User: I have a target, a Streptomyces acyl-CoA dehydrogenase or possibly one domain of it, and an 89-residue minibinder.

Target: MTDTAEPGGLQPCFRAAAAARNHGLPTALEDLRAEVCPDRVPSGPAGHVALPARMLEKEEGASGSTTVLSTPDGAIGFGRLASATPGAGEAACGAWDLGLVWVRLGQSCRLLDACLDYLRGRTVGGAALLMQQMVKGGLADAKADQLTVETLISGAEPGELSEATLAYAHDTLTGCDRALLRLLGAFGYRADGPGACAHASALVADAYVRRPDPEEVAA

Starting design: MSRKERVVKILKRYMKFFKKKLKKDNDDVIKKFEIGIEELKKAKDDDDFYEKFAIALDIIRELFKNYREEFKENGISDDKLDILESVGL

Backbone model:
């Protein structure tokens, strides 16, 4: 191994991103939590949580407010744990916050892979030519968004990036995923397809993203 | 900013990264990447742009693959290189 240029603080992020691309969002969230938050349930600024549904069932402190979204990659529960208090999230693990961007980047790459697979299989008549032109532009834009996020986060240690930068990265990925879904047409709206995965990814960001508010006093 | 300008800006950040981490000014693959960026700037329509963007992404993948050991000597882990190589499409 090299010198101290890349200490163990970043490895969980890279592994979780790979899990997201290869296996999807539920596996990636489980892996990230296990490595950076093994002893607690990470919660967002409003006390919300988004984790694989079976993990929330294990944490049976979750009240009846838990909602489950099924995706082809597994079920994600969204809710608020009874033990999750607003103050519990203040020591929010910088590795969790950074790792979530890496996970969602991996999931976005998985979505692009699915788009390519789907579009490659469709050779429908006259609409095909128009779709190829629009599709190439849309794919290029989505890849550019993914690369933008990667260059923002690739050199950063946990805790190094501001809340505003992390939020920007999350917003970029949400917009990227929505644009990719538009390339899928009606297939992108199916509850059992990649659209459900993209929707779950956006909801994960909604649960965890911290946004600076200039009106709030910085302590 | 146009799609072309945006992609060129991103690719130039990759070029800067490669030159910094590999410290190779006369390498054939790095020169191929420089040429790829200039060709992309000259793209005449969307089809030409997409082809040249795909070529540039292939060169990025080639750089991470061919110089994996050099990147590791400069402090980039195997796990990170696996991700960087795969994001390049």
């Amino acid at each position: 191994m090299t010198d101290t240029a890349e200490p163990g603080g970043l490895q969980p992020c890279f592994r979780a991103a790979a899990a997201a691309r290869n296996h999807g969002l539920p596996t990636a969230l489980e892996d990230l939590r296990a490595e950076v938050c093994p002893d607690r349930v990470p919660s967002g600024p409003a006390g919300h949580v988004a984790l694989p549904a079976r993990m929330l069932e294990k944490e049976e402190g979750a009240s009846g407010s838990t909602t489950v979204l099924s995706t082809p990659d597994g079920a994600i529960g969204f809710g608020r744990l009874a033990s999750a208090t607003p103050g519990a999230g203040e020591a929010a693990c910088g590795a969790w916050d950074l790792g979530l961007v890496w996970v969602r980047l991996g999931q976005s790459c998985r979505l692009l892979d699915a788009c390519l697979d789907y579009l490659r299989g469709r050779t429908v008549g006259g609409a095909a030519l128009l779709m190829q032109q629009m599709v190439k532009g849309g794919l290029a834009d989505a890849k550019a968004d993914q690369l933008t996020v990667e260059t923002l986060i690739s050199g950063a240690e946990p805790g190094e990036l501001s809340e505003a930068t992390l939020a920007y990265a999350h917003d970029t990925l949400t917009g990227c995923d929505r644009a990719l879904l538009r390339l899928l047409g009606a297939f992108g709206y199916r509850a059992d397809g990649p659209g459900a995965c993209a929707h779950a990814s956006a909801l994960v960001a909604d649960a965890y993203v911290r946004r600076p508010d200039p009106e709030e006093v910085a302590a | 900013m146009s799609r072309k300008e945006r992609v060129v800006k991103i690719l130039k950040r990759y070029m800067k990264f490669f030159k910094k981490k590999l410290k190779k000014d006369n390498d054939d693959v790095i020169k191929k990447f420089e040429i790829g960026i200039e060709e992309l700037k000259k793209a005449k329509d969307d089809d030409d742009f997409y082809e040249k963007f795909a070529i540039a992404l292939d060169i990025i993948r080639e750089l991470f693959k061919n110089y994996r050991e050099e990147f590791k000597e400069n402090g980039i882990s195997d796990d990170k290189l696996d991700i960087l190589e795969s994001v390049g499409l």

How does the binder sit?

Model: Three of its helices meet a largely helical surface. From helix 1, Arg3 and Arg6 form salt bridges with target Asp141 and Asp145, while Ile10 and Tyr14 cover target Leu147. From helix 3, Asp47 and Tyr50 meet target Lys136, and Phe53 rests on target Ala140 and Lys143. Helix 4 lies across target Phe14, and the tail reaches target Lys143 and Leu147. All structures and binding outcomes here are computed, with no measured affinities behind them.

User: What does p.Arg6Gly do to the binder?

Model: It is predicted to diminish binding sharply, leaving no reliable docking. Glycine cannot make the salt bridge to target Asp145 and may also loosen helix 1.

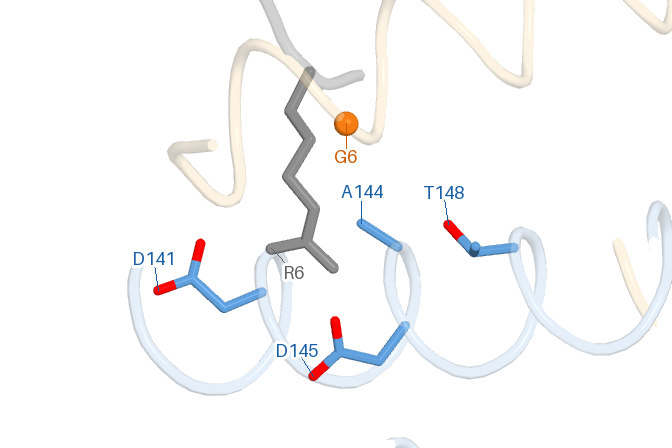
The p.Arg6Gly variant laid onto the earlier pose near target Asp141 and Asp145, with the old side chain gray, the new orange and target residues blue. Each close-up shows one of several predicted models, with close polar atoms joined by dashes; only those that persist from model to model count as bonds in the text.

User: And p.Arg13Phe + p.Lys80Phe + p.Val87Ile?

Model: These are predicted to be very harmful, and the pose becomes uncertain. Phenylalanine cannot keep Lys80's hydrogen bond to target Ser154, but Arg13 near target Thr151 and Val87 against target Leu147 change too, so the cause is unresolved.

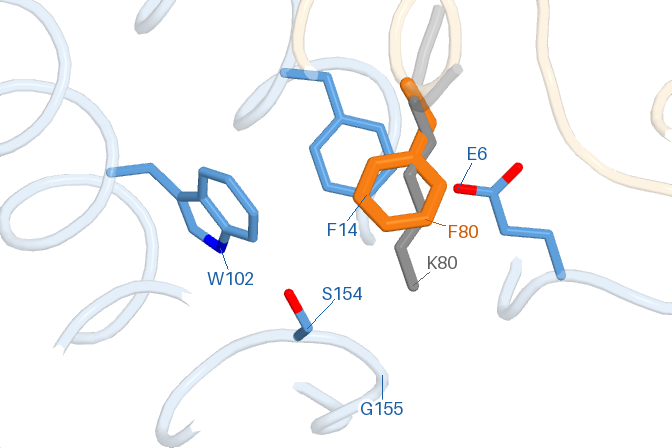
The p.Lys80Phe site with target Phe14, Trp102 and Ser154.

User: What about p.Arg13Lys + p.Phe53Met + p.Leu89Arg?

Model: This variant is predicted to bind far more weakly, with no dependable placement. Arg13 only grazes the target, whereas Phe53 and Leu89 both lean on target Lys143. Losing the ring, or bringing positive charge beside that lysine, could be responsible.

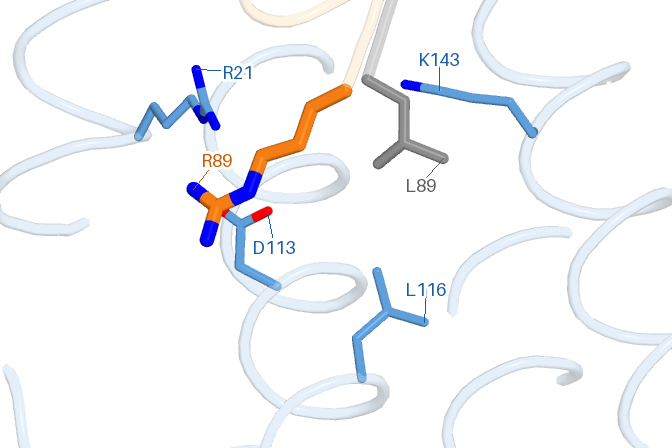
The p.Leu89Arg site with target Arg21, Leu116 and Lys143.

User: How does p.Asp47Tyr + p.Gly75Phe + p.Asp79Met fare?

Model: The combination is predicted to diminish binding severely, and no convincing complex emerges. It removes salt bridges from Asp47 to target Lys136 and from Asp79 to target Arg15, while a bulky ring replaces a loop glycine near target Glu6. Any of these might contribute.

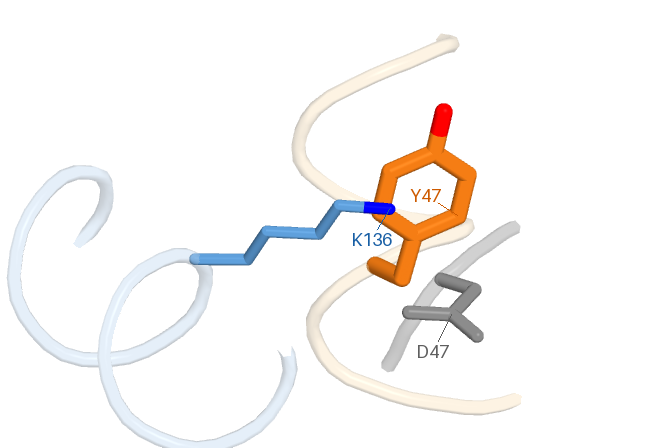
The p.Asp47Tyr site beside target Lys136, with the variant laid onto the earlier pose.

User: What happens with p.Phe49Arg?

Model: It is predicted to be highly harmful, with no trustworthy pose. Phe49 only brushes target Ala140, so contacts explain little. The ring may support the binder's own core, where a charge would fit poorly.

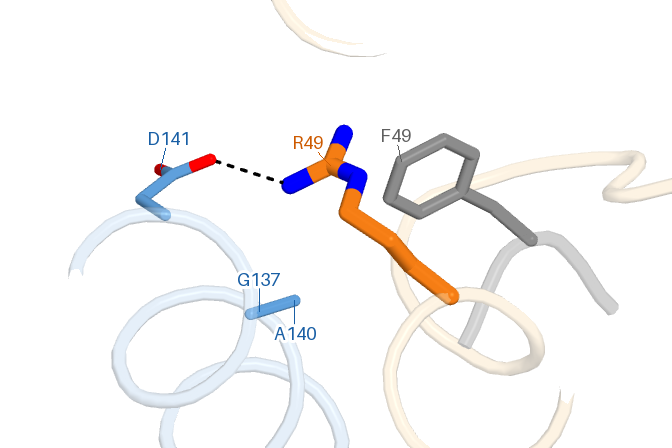
The p.Phe49Arg site with target Gly137, Ala140 and Asp141.

User: And p.Arg6Lys + p.Ser86Ala?

Model: The pair is predicted to diminish binding greatly, leaving the docking unresolved. Lysine keeps the charge but may not reproduce arginine's grip on target Asp145. Alanine also lacks Ser86's hydroxyl for bonding to target Arg21.

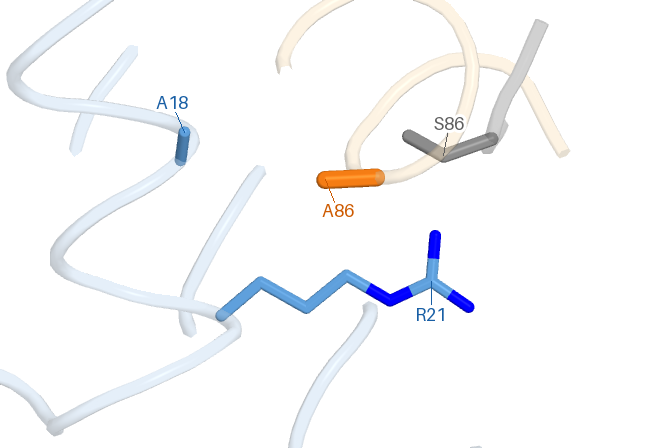
The p.Ser86Ala site with target Ala18 and Arg21.

User: What does p.Lys65Ile do?

Model: It is predicted to boost binding greatly, and this becomes the working design. Neither side chain makes a lasting target contact, so the interface offers no explanation. Isoleucine might steady the binder's fold around helix 3.

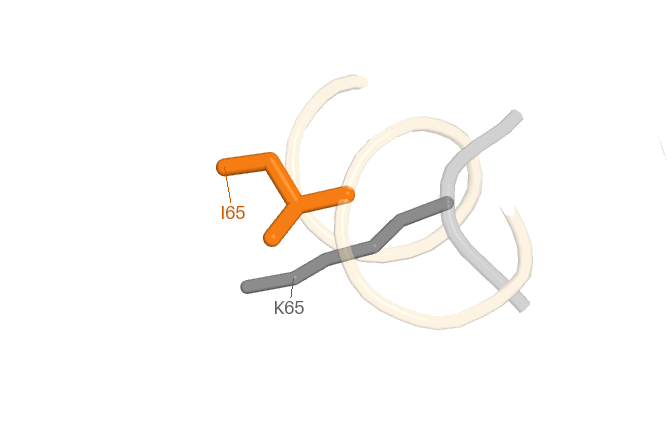
The p.Lys65Ile site, with no target residue close enough to draw.

User: On that background, what about p.Phe53Val?

Model: Valine is predicted to be very harmful. Phe53 now spans target Ala140, Lys143 and Leu147, whereas valine holds none of them and the binder docks differently. This shallow patch probably needs a large hydrophobic side chain.

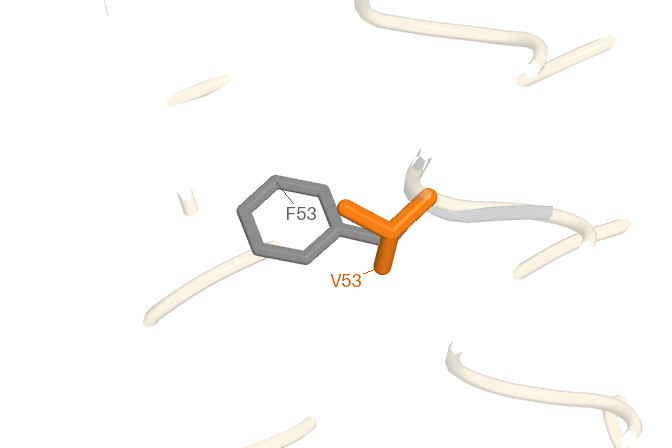
The p.Phe53Val site, with the old binder laid onto the new pose and no target residue close enough to draw.

User: And p.Tyr14Gln + p.Phe53Pro?

Model: That design is predicted to bind much more weakly, without a credible pose. Tyr14's ring covers target Leu147 and its hydroxyl bonds to target Glu150. Both aromatic rings go, and proline probably distorts helix 3, so the glutamine cannot be judged separately.

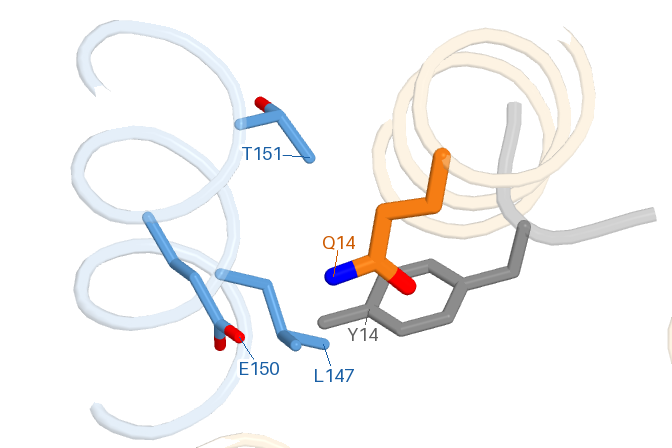
The p.Tyr14Gln site with target Leu147, Glu150 and Thr151.

User: How about p.Tyr50Ile + p.Glu73Asn?

Model: Together they are predicted to diminish binding substantially. Tyr50 lies against target Lys136 and Leu139, but isoleucine meets target Gly137 instead. The binder shifts, bringing helix 4 onto target Ala18 and breaking Arg6's bridge to target Asp145. Position 73 stays off the interface, making the lost ring the likelier cause.

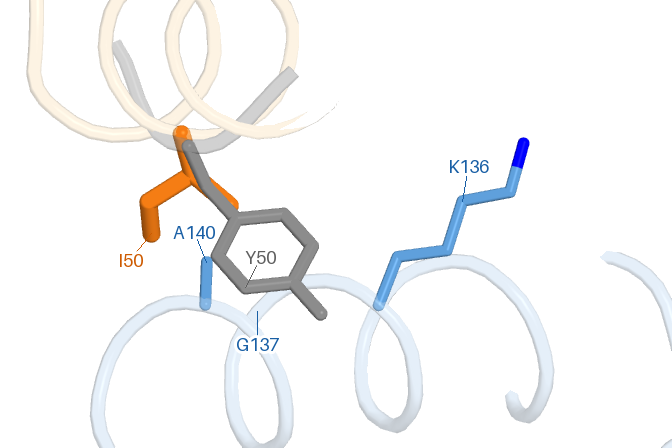
The p.Tyr50Ile site with target Lys136, Gly137 and Ala140, the old binder laid onto the new pose.

User: What about p.Leu11Phe + p.Leu89Met?

Model: These are predicted to be strongly harmful. Phe11 gains only a glancing touch on target Leu147, and Met89 loosens Leu89's contact with target Lys143. The pose moves, costing helix 3 contacts with target Lys136, Leu139 and Ala140. Extra bulk at position 11 may disturb the helix packing.

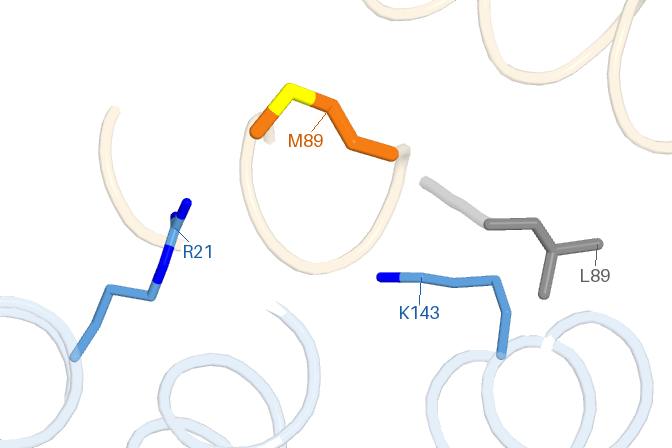
The p.Leu89Met site with target Arg21 and Lys143, the old binder laid onto the new pose.

User: And p.Phe18Ile + p.Ile83Gln + p.Val87Gln?

Model: This set is predicted to boost binding and joins the working design. Gln83 gives up isoleucine's contacts with target Phe14 and Ala17, keeps target Trp102 and hydrogen-bonds to target Glu150. Gln87 turns valine's faint contacts into packing against target Leu147 and hydrogen bonds to target Lys143 and Glu150. Amides plausibly suit these charged neighbours, though Ile18, away from the interface, may contribute.

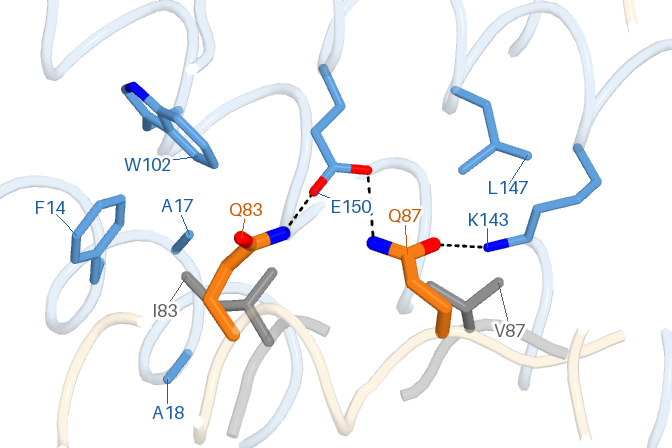
The p.Ile83Gln and p.Val87Gln sites with target Trp102, Lys143, Leu147 and Glu150.

User: What does p.Asp79Arg + p.Gln83His do?

Model: It is predicted to be harmful. His83 preserves the contacts with target Trp102 and Glu150. Arg79, however, loses aspartate's contacts with target Gln11 and Phe14 and replaces its salt bridge to target Arg15 with a like-charge encounter, the more probable problem.

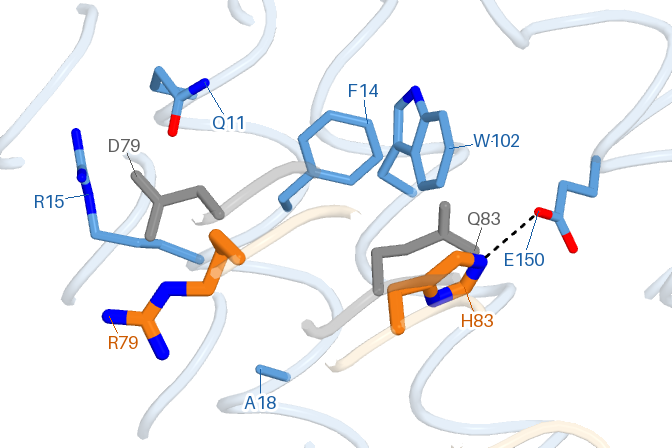
The p.Asp79Arg and p.Gln83His sites with target Phe14, Arg15, Trp102 and Glu150.

User: How does p.Arg3Asn + p.Arg6Lys + p.Leu89Val fare?

Model: The variant is predicted to bind far more weakly and has no reliable placement. Arg3's bridge to target Asp141 goes, lysine may not match Arg6's reach to target Asp145 and Thr148, and valine offers target Leu139 and Lys143 less surface. Their shares cannot be separated.

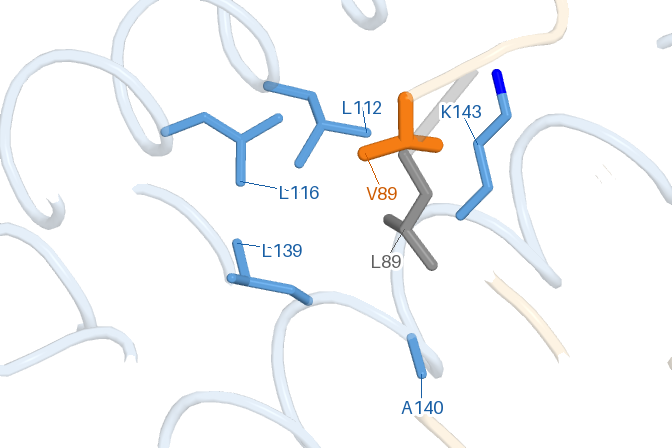
The p.Leu89Val site with target Leu116, Leu139 and Lys143.

User: And p.Arg13Gln?

Model: This substitution is predicted to be harmless but no improvement, so Arg13 stays. Contact with target Thr151 fades while Tyr14 settles against target Leu147. The charge at position 13 appears dispensable.

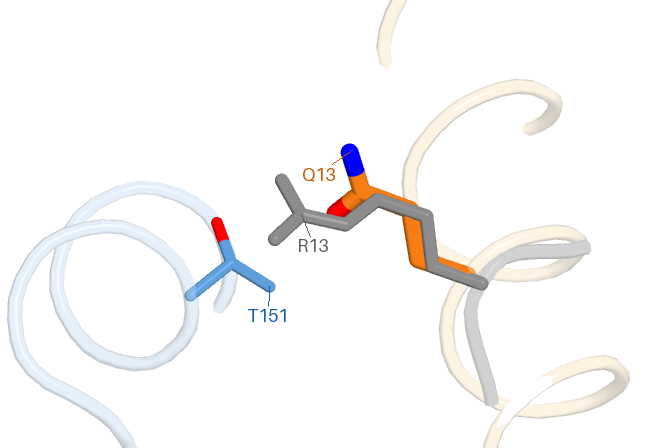
The p.Arg13Gln site beside target Thr151.

User: What about p.Arg6Thr + p.Glu51Asn?

Model: They are predicted to diminish binding drastically, and no believable pose remains. Both remove salt bridges, from Arg6 to target Asp145 and from Glu51 to target Lys136. The result fits the other replacements of Arg6, although Glu51 may matter too.

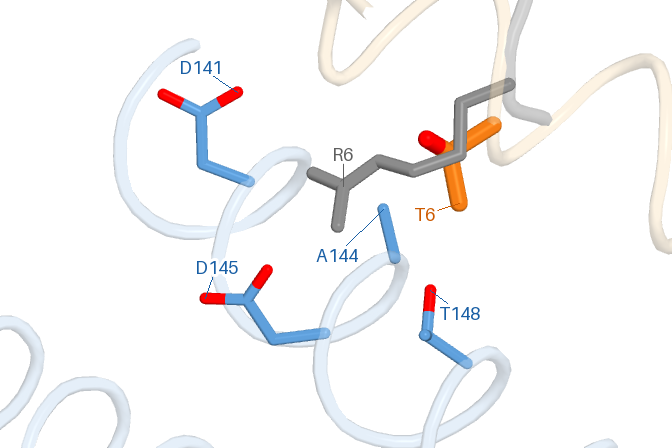
The p.Arg6Thr variant laid onto the earlier pose near target Ala144, Asp145 and Thr148.

User: And p.Asp79Asn + p.Leu84Ala?

Model: This design is predicted to bind more weakly. Asn79 still touches target Phe14 and Arg15 but loses the salt bridge, and Ala84 drops leucine's faint contact with target Glu150. Lys80 gains bonds to target Glu150 and Ser154, apparently without compensating. Again the charge at position 79 seems useful, though alanine could weaken the fold.

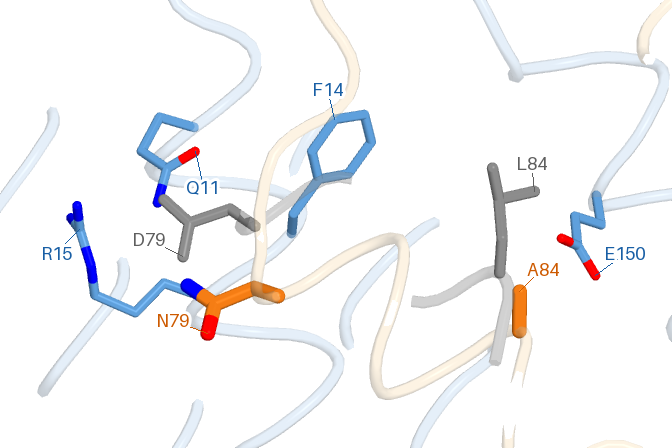
The p.Asp79Asn and p.Leu84Ala sites with target Phe14, Arg15 and Glu150.

User: What happens with p.Asp47Ser + p.Lys80Arg?

Model: The pair is predicted to be helpful and enters the working design. Where Asp47 now only rests against target Lys136, serine hydrogen-bonds to it. Backbone bonds to target Gln133 appear at positions 46 and 47, and Asp45 bonds there too. Arg80 keeps lysine's contact with target Phe14 and adds a salt bridge to target Glu150. Either substitution could account for the gain.

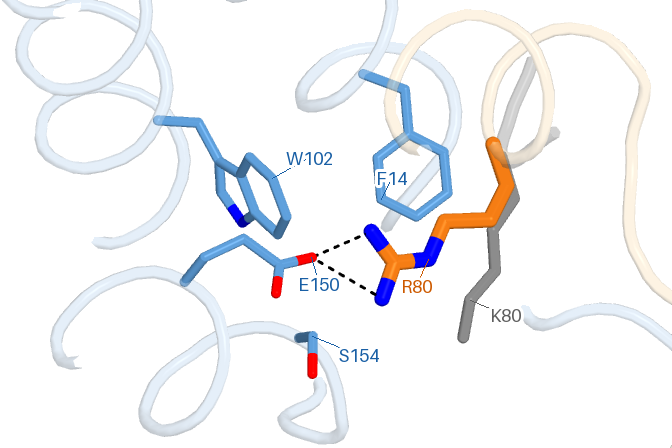
The p.Lys80Arg site with target Phe14, Trp102, Glu150 and Ser154.

User: Which design is best overall?

Model: That last one, carrying p.Phe18Ile + p.Asp47Ser + p.Lys65Ile + p.Lys80Arg + p.Ile83Gln + p.Val87Gln. It is predicted to bind far more tightly than the start, with a confidently modelled interface.

Final design: MSRKERVVKILKRYMKFIKKKLKKDNDDVIKKFEIGIEELKKAKDDSDFYEKFAIALDIIRELFINYREEFKENGISDDRLDQLESQGL

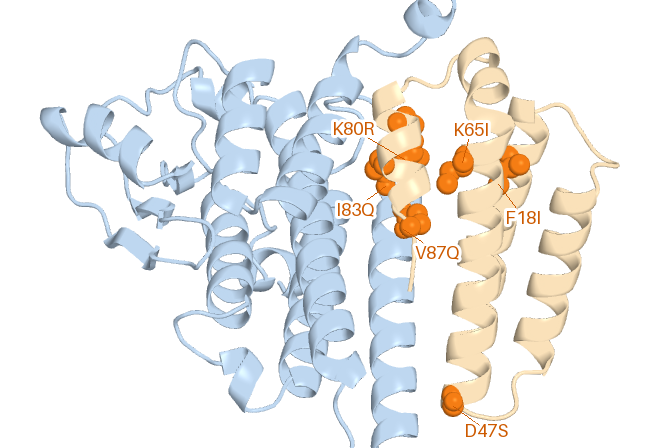
The final complex, with the target pale blue, the binder pale orange and the substituted side chains as orange spheres.

User: So what does this target want from a binder?

Model: The predictions favor a hydrophobic centre ringed by matched charges and hydrogen bonds. Binder Phe53 supplies a large ring over target Ala140 to Leu147, supported by Ile10, Tyr14, Phe49, Tyr50 and Leu89. Around it, they favor Arg3 and Arg6 facing target Asp141 and Asp145, Glu51 facing target Lys136, and Asp79 facing target Arg15.

Ser47 near target Gln133, Arg80 near target Glu150 and glutamines at 83 and 87 are favored too, though only as parts of combinations. Ile65 brings a large predicted gain from outside the interface, and position 13 tolerates glutamine. The predictions argue against shrinking the central rings, putting a charge at 49, replacing Arg6, or removing the negative charge at 79.